# Reshaping a minibinder for a phage tail assembly protein

The starting design is a 92-residue minibinder with four helices and an arginine-rich tail. Its target is a phage tail assembly protein from Desulfuromonadia.

Target: MELEIKPSDLYFKYRRNKELRGEPKFTGKPDSSTYDRDDLYDVIPMLSAVMDKLRCQDANVLHRLEELAGDEMPKFITSREEVFDFLVNVMSDMLGQPTGLSTDDVVHEETKP

Starting design: PSYEELVEKAVKEAEERMGGLDKKTVEKEKRIVISLYRMSDEERDKVFDKLLEELSEKYRRFMILLFKLLLRYERRNGMRMRFYRRRRRRRQ

In silico complex, binder last:
């Protein structure tokens, strides 16, 4: 199930880049491009992707994820792939979910289940 | 446990998971992470910019793993490190 996140659902203020015409900078699977944590149109699709991976629609969880991504994530983590993996792993651990925070998920690059 | 103790624990686990890391380099990076909580937002940004510029791919992966583990240990010990204070919308 895909969580639809609107700017009004967020607690923090972000830059709204007119050049994107309100369109997200990516959809679905995060790519390897640089993530901009201050750009609303990077933030919304990232938070949506993470919440979808967590299979969660709870507004309180969304708020906690927003705090993690903005206040607690180091800024040297810059690619969308890395940000997504970081947020999913940390949030799933906070939620008590069995997730990919195992050594195998980080060290092994194989696609096998 | 102190923040430093949690960082030490996270570093040890990250080293175990990755292997092949130079001990002196890991010690230097550990000290950087320990110092972050006392820095201002501007100081942290400069440190993170330098890390982004200077870390090899291997040590970048190590640092990312380290922070994942550190946040886990903080939560397990009732601690919460905020590196930044973002501007909030007054929606609630």
């Amino acid at each position: 199930m895909e969580l639809e996140i609107k700017p009004s659902d967020l607690y923090f203020k972000y830059r709204r880049n007119k050049e994107l015409r309100g369109e997200p900078k990516f959809t679905g699977k995060p790519d390897s491009s640089t993530y901009d944590r201050d750009d609303l149109y990077d933030v919304i699709p990232m938070l949506s992707a993470v919440m979808d991976k967590l299979r969660c629609q709870d507004a309180n969880v969304l708020h906690r994820l927003e705090e993690l991504a903005g206040d607690e994530m180091p800024k040297f983590i810059t690619s969308r792939e890395e940000v997504f993996d970081f947020l999913v792993n940390v949030m799933s651990d906070m939620l008590g979910q069995p997730t990919g925070l195992s050594t195998d998920d980080v060290v092994h690059e194989e696609t096998k289940p | 446990p102190s923040y430093e103790e949690l960082v030490e624990k996270a570093v040890k686990e990250a080293e175990e998971r990755m292997g092949g890391l130079d001990k002196k380099t890991v010690e230097k990076e550990k000290r950087i992470v320990i110092s972050l909580y006392r820095m201002s937002d501007e100081e942290r940004d400069k440190v993170f910019d330098k890390l982004l510029e200077e870390l090899s791919e291997k040590y970048r992966r190590f640092m990312i793993l380290l922070f994942k583990l550190l946040l886990r240990y903080e939560r397990r010990n009732g601690m919460r490190m905020r590196f930044y204070r973002r501007r909030r919308r007054r929606r609630q």

Binder helices 3 and 4 surround target Phe76, and helix 4 continues across target Phe86 and Val90, pairing basic side chains with nearby acids. The tail runs past target Asp71 toward Phe12.

Every structure and outcome here comes from computation rather than laboratory measurement. Each round changes the working design, the best binder so far, and is judged against it.

## Round 1: Arg17Tyr/Phe48Ile/Phe67Val

Binder Arg17 hydrogen-bonds to the backbone of target Leu101, while both phenylalanines rest on target Pro74 and Phe76. What happens when all three change?

Prediction: The combination is very harmful and is dropped. Tyr17 meets target Val106 instead, Ile48 keeps only target Phe76, and Val67 retains its partners. Smaller side chains at 48 and 67 may cover this hydrophobic patch less well.

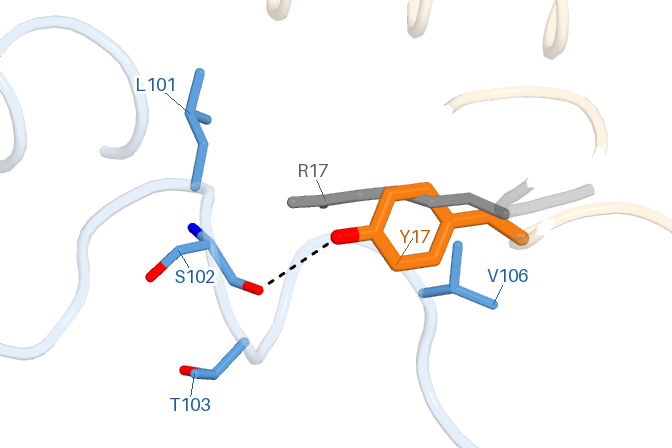
Arg17Tyr, with the old side chain gray, the new one orange, and target Leu101, Ser102, Thr103 and Val106 blue. These views use one predicted model apiece and draw its polar contacts as dashes; the discussion ignores those that don't recur across predictions.

## Round 2: Phe67Leu/Lys68Arg/Leu71Phe/Arg86Lys

The three helix 4 residues touch target Phe86, and binder Lys68 and Arg86 form salt bridges with target Asp85 and Asp38, respectively. How do chemically similar replacements fare?

Prediction: They are harmful and are discarded. The binder shifts, and although Phe71 reaches target Leu68 and Met94, both salt bridges disappear. Matching charge apparently cannot guarantee matching geometry.

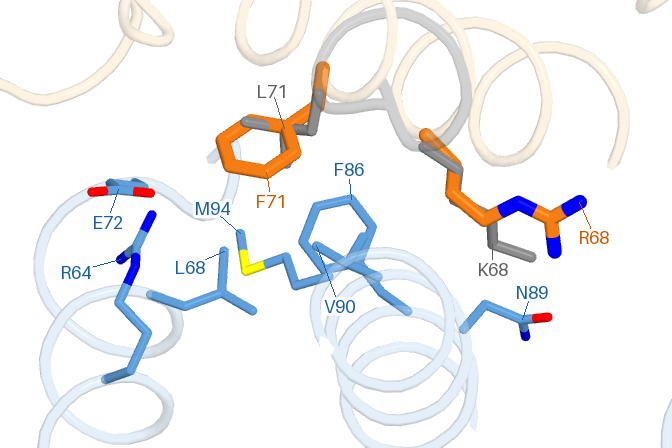
Lys68Arg/Leu71Phe with target Leu68, Glu72, Phe86, Asn89, Val90 and Met94.

## Round 3: Leu52His

Leu52, on binder helix 3, lies against target Thr78. What does histidine do here?

Prediction: It is helpful and enters the working design. His52 keeps target Thr78 and adds Phe76. A flat, polar ring plausibly suits a site between a hydroxyl group and an aromatic ring.

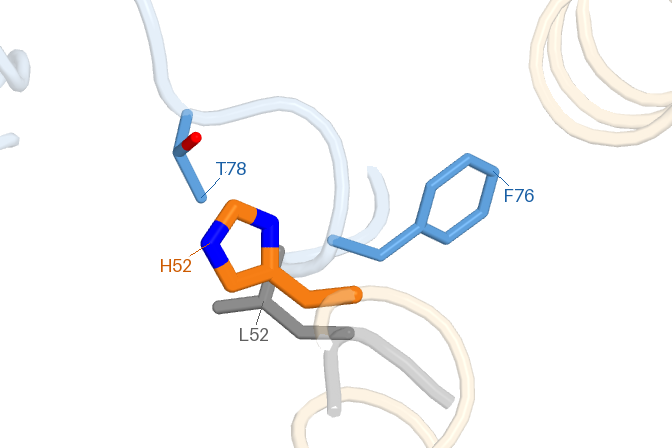
Leu52His with target Phe76 and Thr78.

## Round 4: Lys9Leu/Arg82Lys/Tyr84His/Arg88Tyr

Lys9, on binder helix 1, makes no lasting target contact. In the tail, Arg82 pairs with target Asp71, Tyr84 touches target Asp71 and Lys75, and Arg88 grazes target residues 11–13. What follows from changing all four?

Prediction: The set is helpful and carries forward. Tyr88 settles against target Tyr11 and Phe12. This aromatic packing may outweigh the loss of the salt bridge at binder position 82 and the packing at 84, though no change is isolated.

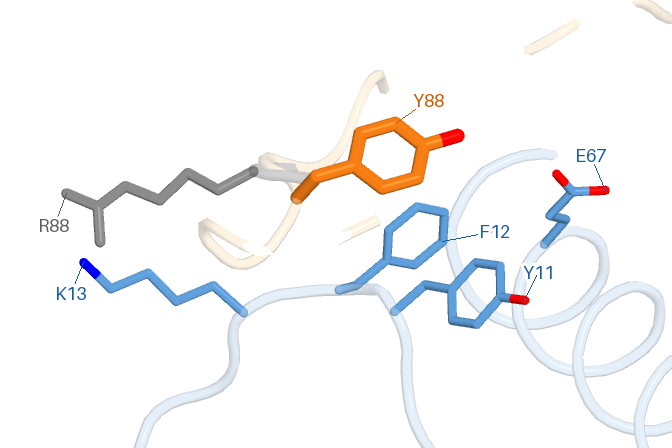
Arg88Tyr with target Tyr11, Phe12, Lys13 and Glu67.

## Round 5: Glu29Tyr/Lys46Glu/His84Tyr

Binder Glu29 and Lys46, on helices 2 and 3, lack stable target partners, while His84 bonds backbone to backbone with target Asp71. How does this trio fare?

Prediction: It is harmful and is set aside. Tyr84 regains packing against target Asp71 and Lys75, but binder Phe83 leaves target Pro74 and binder Arg86 loses its backbone bond to target Asp71. The tail may sit less well.

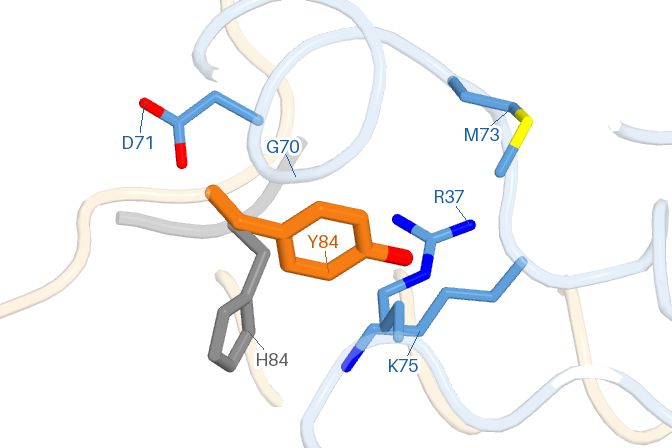
His84Tyr with target Arg37, Gly70, Asp71, Met73 and Lys75.

## Round 6: Leu55Glu/Met63Leu/Arg75Tyr/Tyr88Pro

Binder Leu55 and Met63 touch target Phe76, binder Arg75 pairs with target Asp93, and the tail's Tyr88 covers target Tyr11 and Phe12. What is the combined effect?

Prediction: Harmful, so the working design stands. Leu63 keeps its contact, but Glu55 disengages, Tyr75 loses the salt bridge, and Pro88 only brushes target Lys13. Any of these losses could contribute.

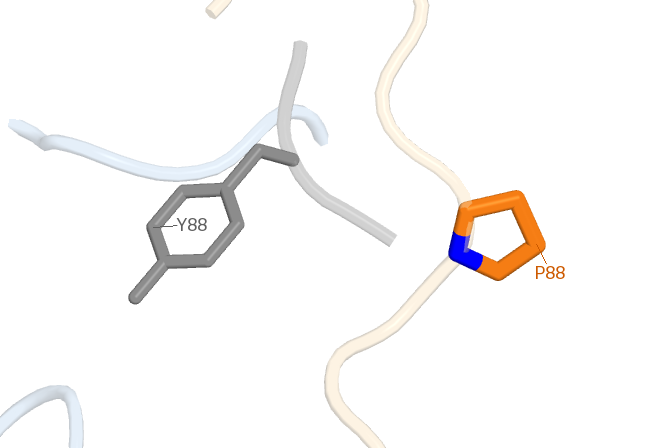
Tyr88Pro, with the old binder overlaid on the new pose.

## Round 7: Arg86Tyr

The tail's Arg86 pairs with target Asp38, hydrogen-bonds to target Arg37 and Asp71, and touches target Phe12 and Gly70. What does tyrosine make of this site?

Prediction: The change is harmful, and arginine stays. Tyr86 retains only target Phe12, and binder residues 87 and 88 lose contacts too. Arginine's polar network probably anchors this stretch of tail.

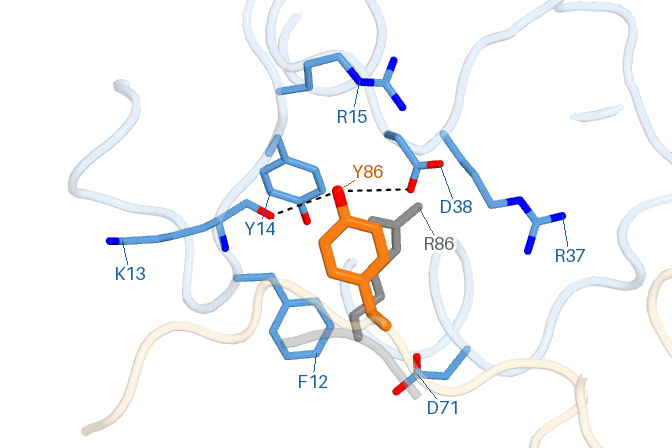
Arg86Tyr with target Phe12, Arg37, Asp38 and Asp71.

## Round 8: Arg17Lys/Arg80Lys/Tyr88Arg

Binder Arg17 bonds to target Leu101, binder Arg80 bridges target Glu67 and Glu72, and binder Tyr88 meets target Tyr11 and Phe12. How do three basic replacements compare?

Prediction: Together they are harmful, and none is kept. Lys17 trades its hydrogen bond for contact with target Thr103, Lys80 bridges only target Glu67, and Arg88 loses target Tyr11. Lysine may be unable to reproduce arginine's branched bonding.

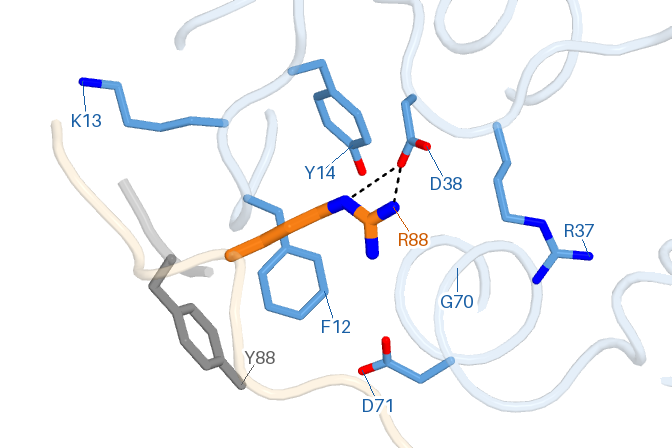
Tyr88Arg with target Phe12, Lys13, Tyr14, Asp38 and Asp71.

## Round 9: Leu6Ala/Glu74Leu/His84Tyr

Binder Leu6 and Glu74, on helices 1 and 4, have no consistent target contact, and His84 holds its backbone bond to target Asp71. How does tyrosine fare in this company?

Prediction: The set is helpful and is adopted. Tyr84 now lies against target Arg37 and hydrogen-bonds to target Asp38, while binder Arg86 exchanges its bridge to that acid for bonds to target Tyr14 and Glu66. Since His84Tyr also appears in round 5, the accompanying changes probably matter, though their contacts do not show how.

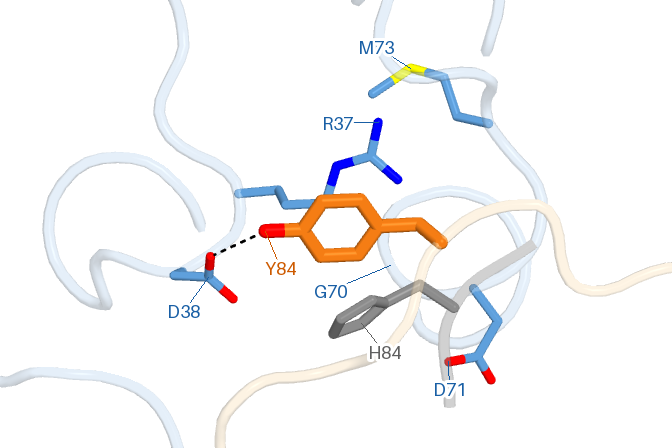
His84Tyr with target Arg37, Asp38, Gly70, Asp71 and Met73.

## Round 10: Arg17Leu

From binder helix 1, Arg17 bonds to the backbone of target Leu101 and touches target Asp104. What if leucine takes its place?

Prediction: Leucine is harmful and is not retained. It finds no lasting partner, and binder Lys68 and Arg72 also lose target Leu101. Arginine may hold that target loop against helix 4.

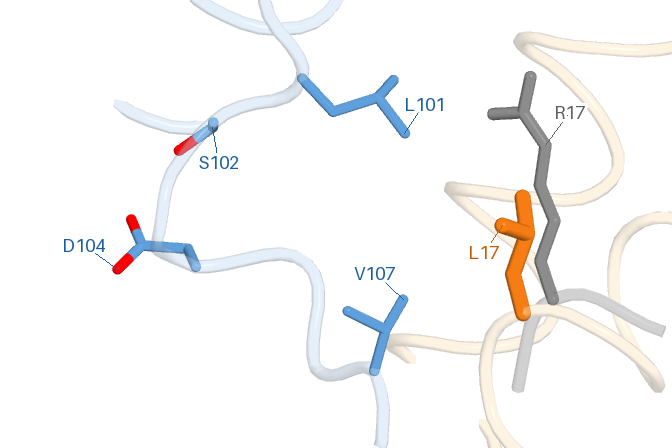
Arg17Leu with target Leu101, Ser102, Asp104 and Val107.

## Round 11: Asp45Glu/Asp49Ile/Phe67Tyr/Phe83Glu

On binder helix 3, Asp45 grazes target Lys75 and Asp49 pairs with it. Binder Phe67 covers target Pro74 and Phe76, and binder Phe83 meets target Glu72. What do these changes bring?

Prediction: They are very harmful and are dropped. Glu45 takes over the salt bridge that Ile49 cannot make, while Tyr67 and Glu83 keep their partners. The contacts do not explain so large a decline, though a buried hydroxyl or an acid beside target Glu72 could be costly.

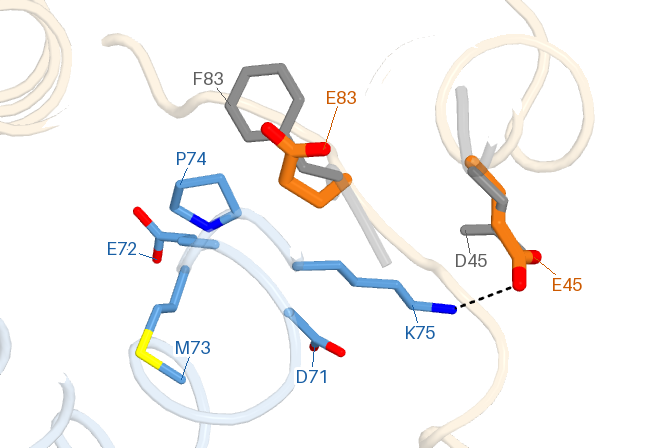
Phe83Glu/Asp45Glu with target Asp71, Glu72, Met73, Pro74 and Lys75.

## Round 12: Arg87Glu

The tail's Arg87 leans on target Asp38. What does reversing its charge do?

Prediction: The reversal is harmless but brings no clear gain, so Arg87 remains. Glu87 pairs with target Arg15 and bonds through its backbone to target Asp38, whose like charge may cancel the benefit.

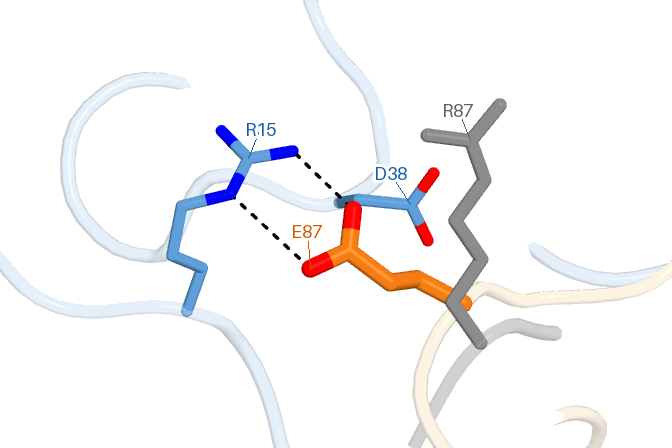
Arg87Glu with target Arg15 and Asp38.

## Round 13: Arg60Ala

Arg60, on binder helix 4, bonds to the backbone of target Phe76 and pairs with target Glu82. What comes of trimming it to alanine?

Prediction: Trimming is harmful, and the working design stands. Ala60 scarcely reaches target Phe76, and losing both polar links likely accounts for the decline.

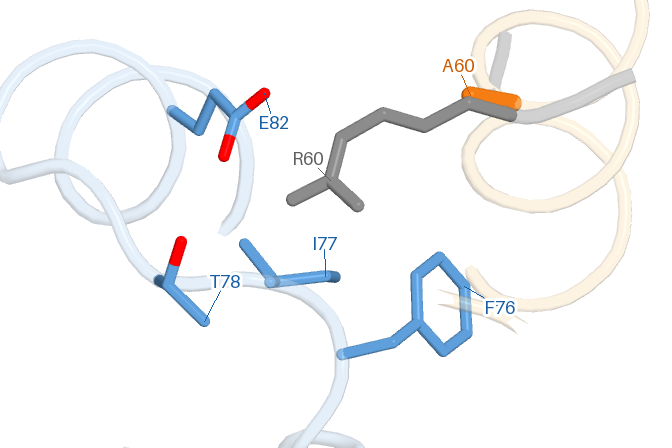
Arg60Ala with target Phe76, Ile77, Thr78 and Glu82.

## Round 14: Leu71Arg/Arg72Ser/Tyr84Val

Binder Leu71 sits on target Phe86 and Val90, binder Arg72 pairs with target Asp93, and binder Tyr84 bonds to target Asp38. How does the design respond?

Prediction: The effect is very harmful, and nothing carries forward. Arg71 pairs with target Glu72 but leaves target Phe86 and approaches the target's positive Arg64. Ser72 offers only a hydrogen bond, and Val84 loses target Asp38. Placing charge on a hydrophobic patch may compound these polar losses.

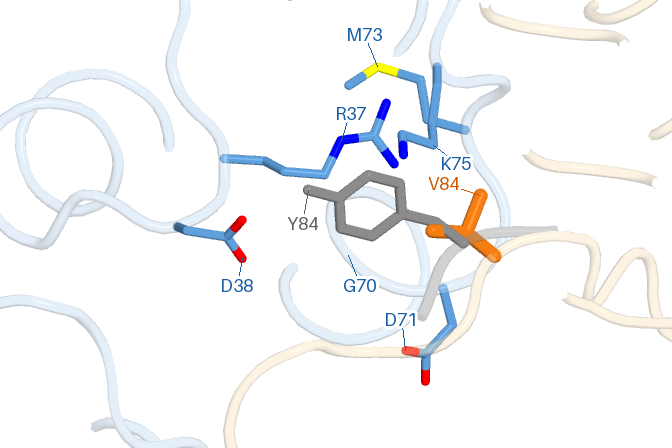
Tyr84Val with target Arg37, Asp38, Asp71 and Lys75.

## Round 15: His52Ser/Phe67Tyr/Arg87Asn/Tyr88Arg

Binder His52 and Phe67 both touch target Phe76. In the tail, Arg87 meets target Asp38, and Tyr88 now lies along target residues 13–15. What results from replacing them?

Prediction: This set is very harmful and is discarded. Ser52 loses target Thr78, Asn87 disengages, and Arg88 only skims target Asp71. Tyr67 keeps its contacts, but as in round 11, its hydroxyl may suit the nonpolar site poorly.

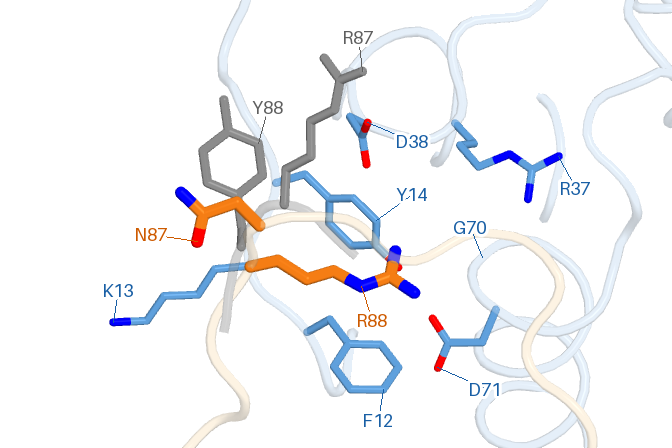
Tyr88Arg/Arg87Asn with target Phe12, Lys13, Tyr14, Asp38 and Asp71.

## Round 16: Arg90Lys

Arg90, near the binder's tail tip, has no regular target partner. What difference does lysine make?

Prediction: It is harmless, leaving the design about level, and is not adopted. Lys90 bonds to the backbone of target Leu10 and touches target Tyr11 and Phe12. These contacts bring no evident benefit, perhaps because the tip is mobile.

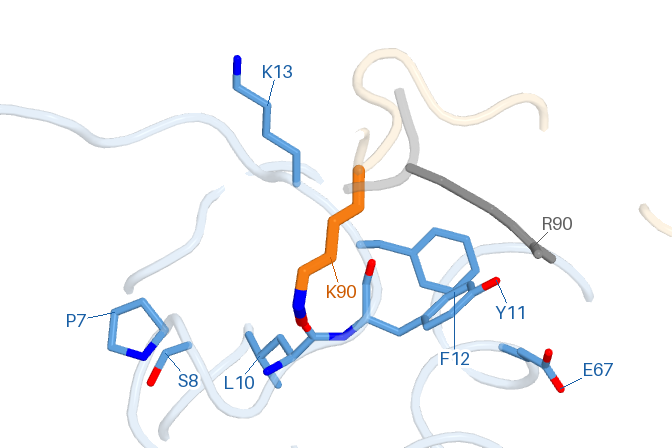
Arg90Lys with target Leu10, Tyr11, Phe12 and Lys13.

## The final design

The best design emerges from round 9 and carries Leu6Ala/Lys9Leu/Leu52His/Glu74Leu/Arg82Lys/Arg88Tyr, with position 84 back to tyrosine. It is predicted to be far better than the start, and its interface is modelled with confidence.

Final design: PSYEEAVELAVKEAEERMGGLDKKTVEKEKRIVISLYRMSDEERDKVFDKLHEELSEKYRRFMILLFKLLLRYLRRNGMRMKFYRRRYRRRQ

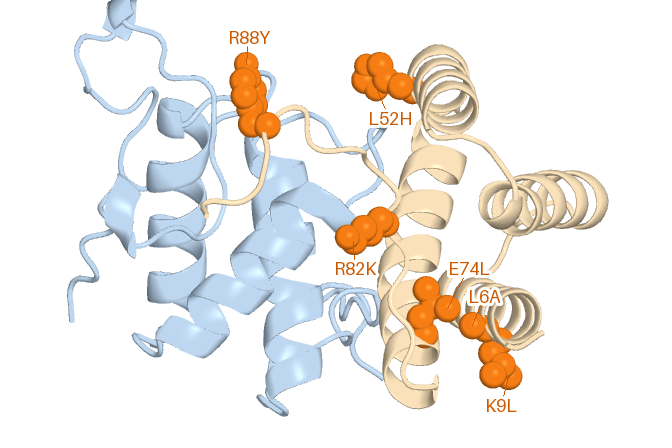
The final complex, with the target pale blue, the binder pale orange, and side chains that differ from the start as orange spheres.

## What this target wants

The predictions favor a hydrophobic center bordered by basic side chains. Single changes give the clearest support: histidine at binder position 52 beside target Phe76 and Thr78, and arginine at binder positions 17, 60 and 86, where it can bond to target backbone and reach acidic side chains.

Grouped changes suggest, less firmly, keeping binder Phe48 and Phe67 over target Pro74 and Phe76, and binder Leu71 over target Phe86 and Val90. They also favor binder Lys68, Arg72 and Arg75 facing target Asp85 and Asp93, and aromatic rings at tail positions 83, 84 and 88.

Binder positions 87 and 90 tolerate the single changes tried. Elsewhere, the predictions argue against shrinking the central hydrophobic side chains, adding hydroxyls or charges among them, and replacing the anchoring arginines.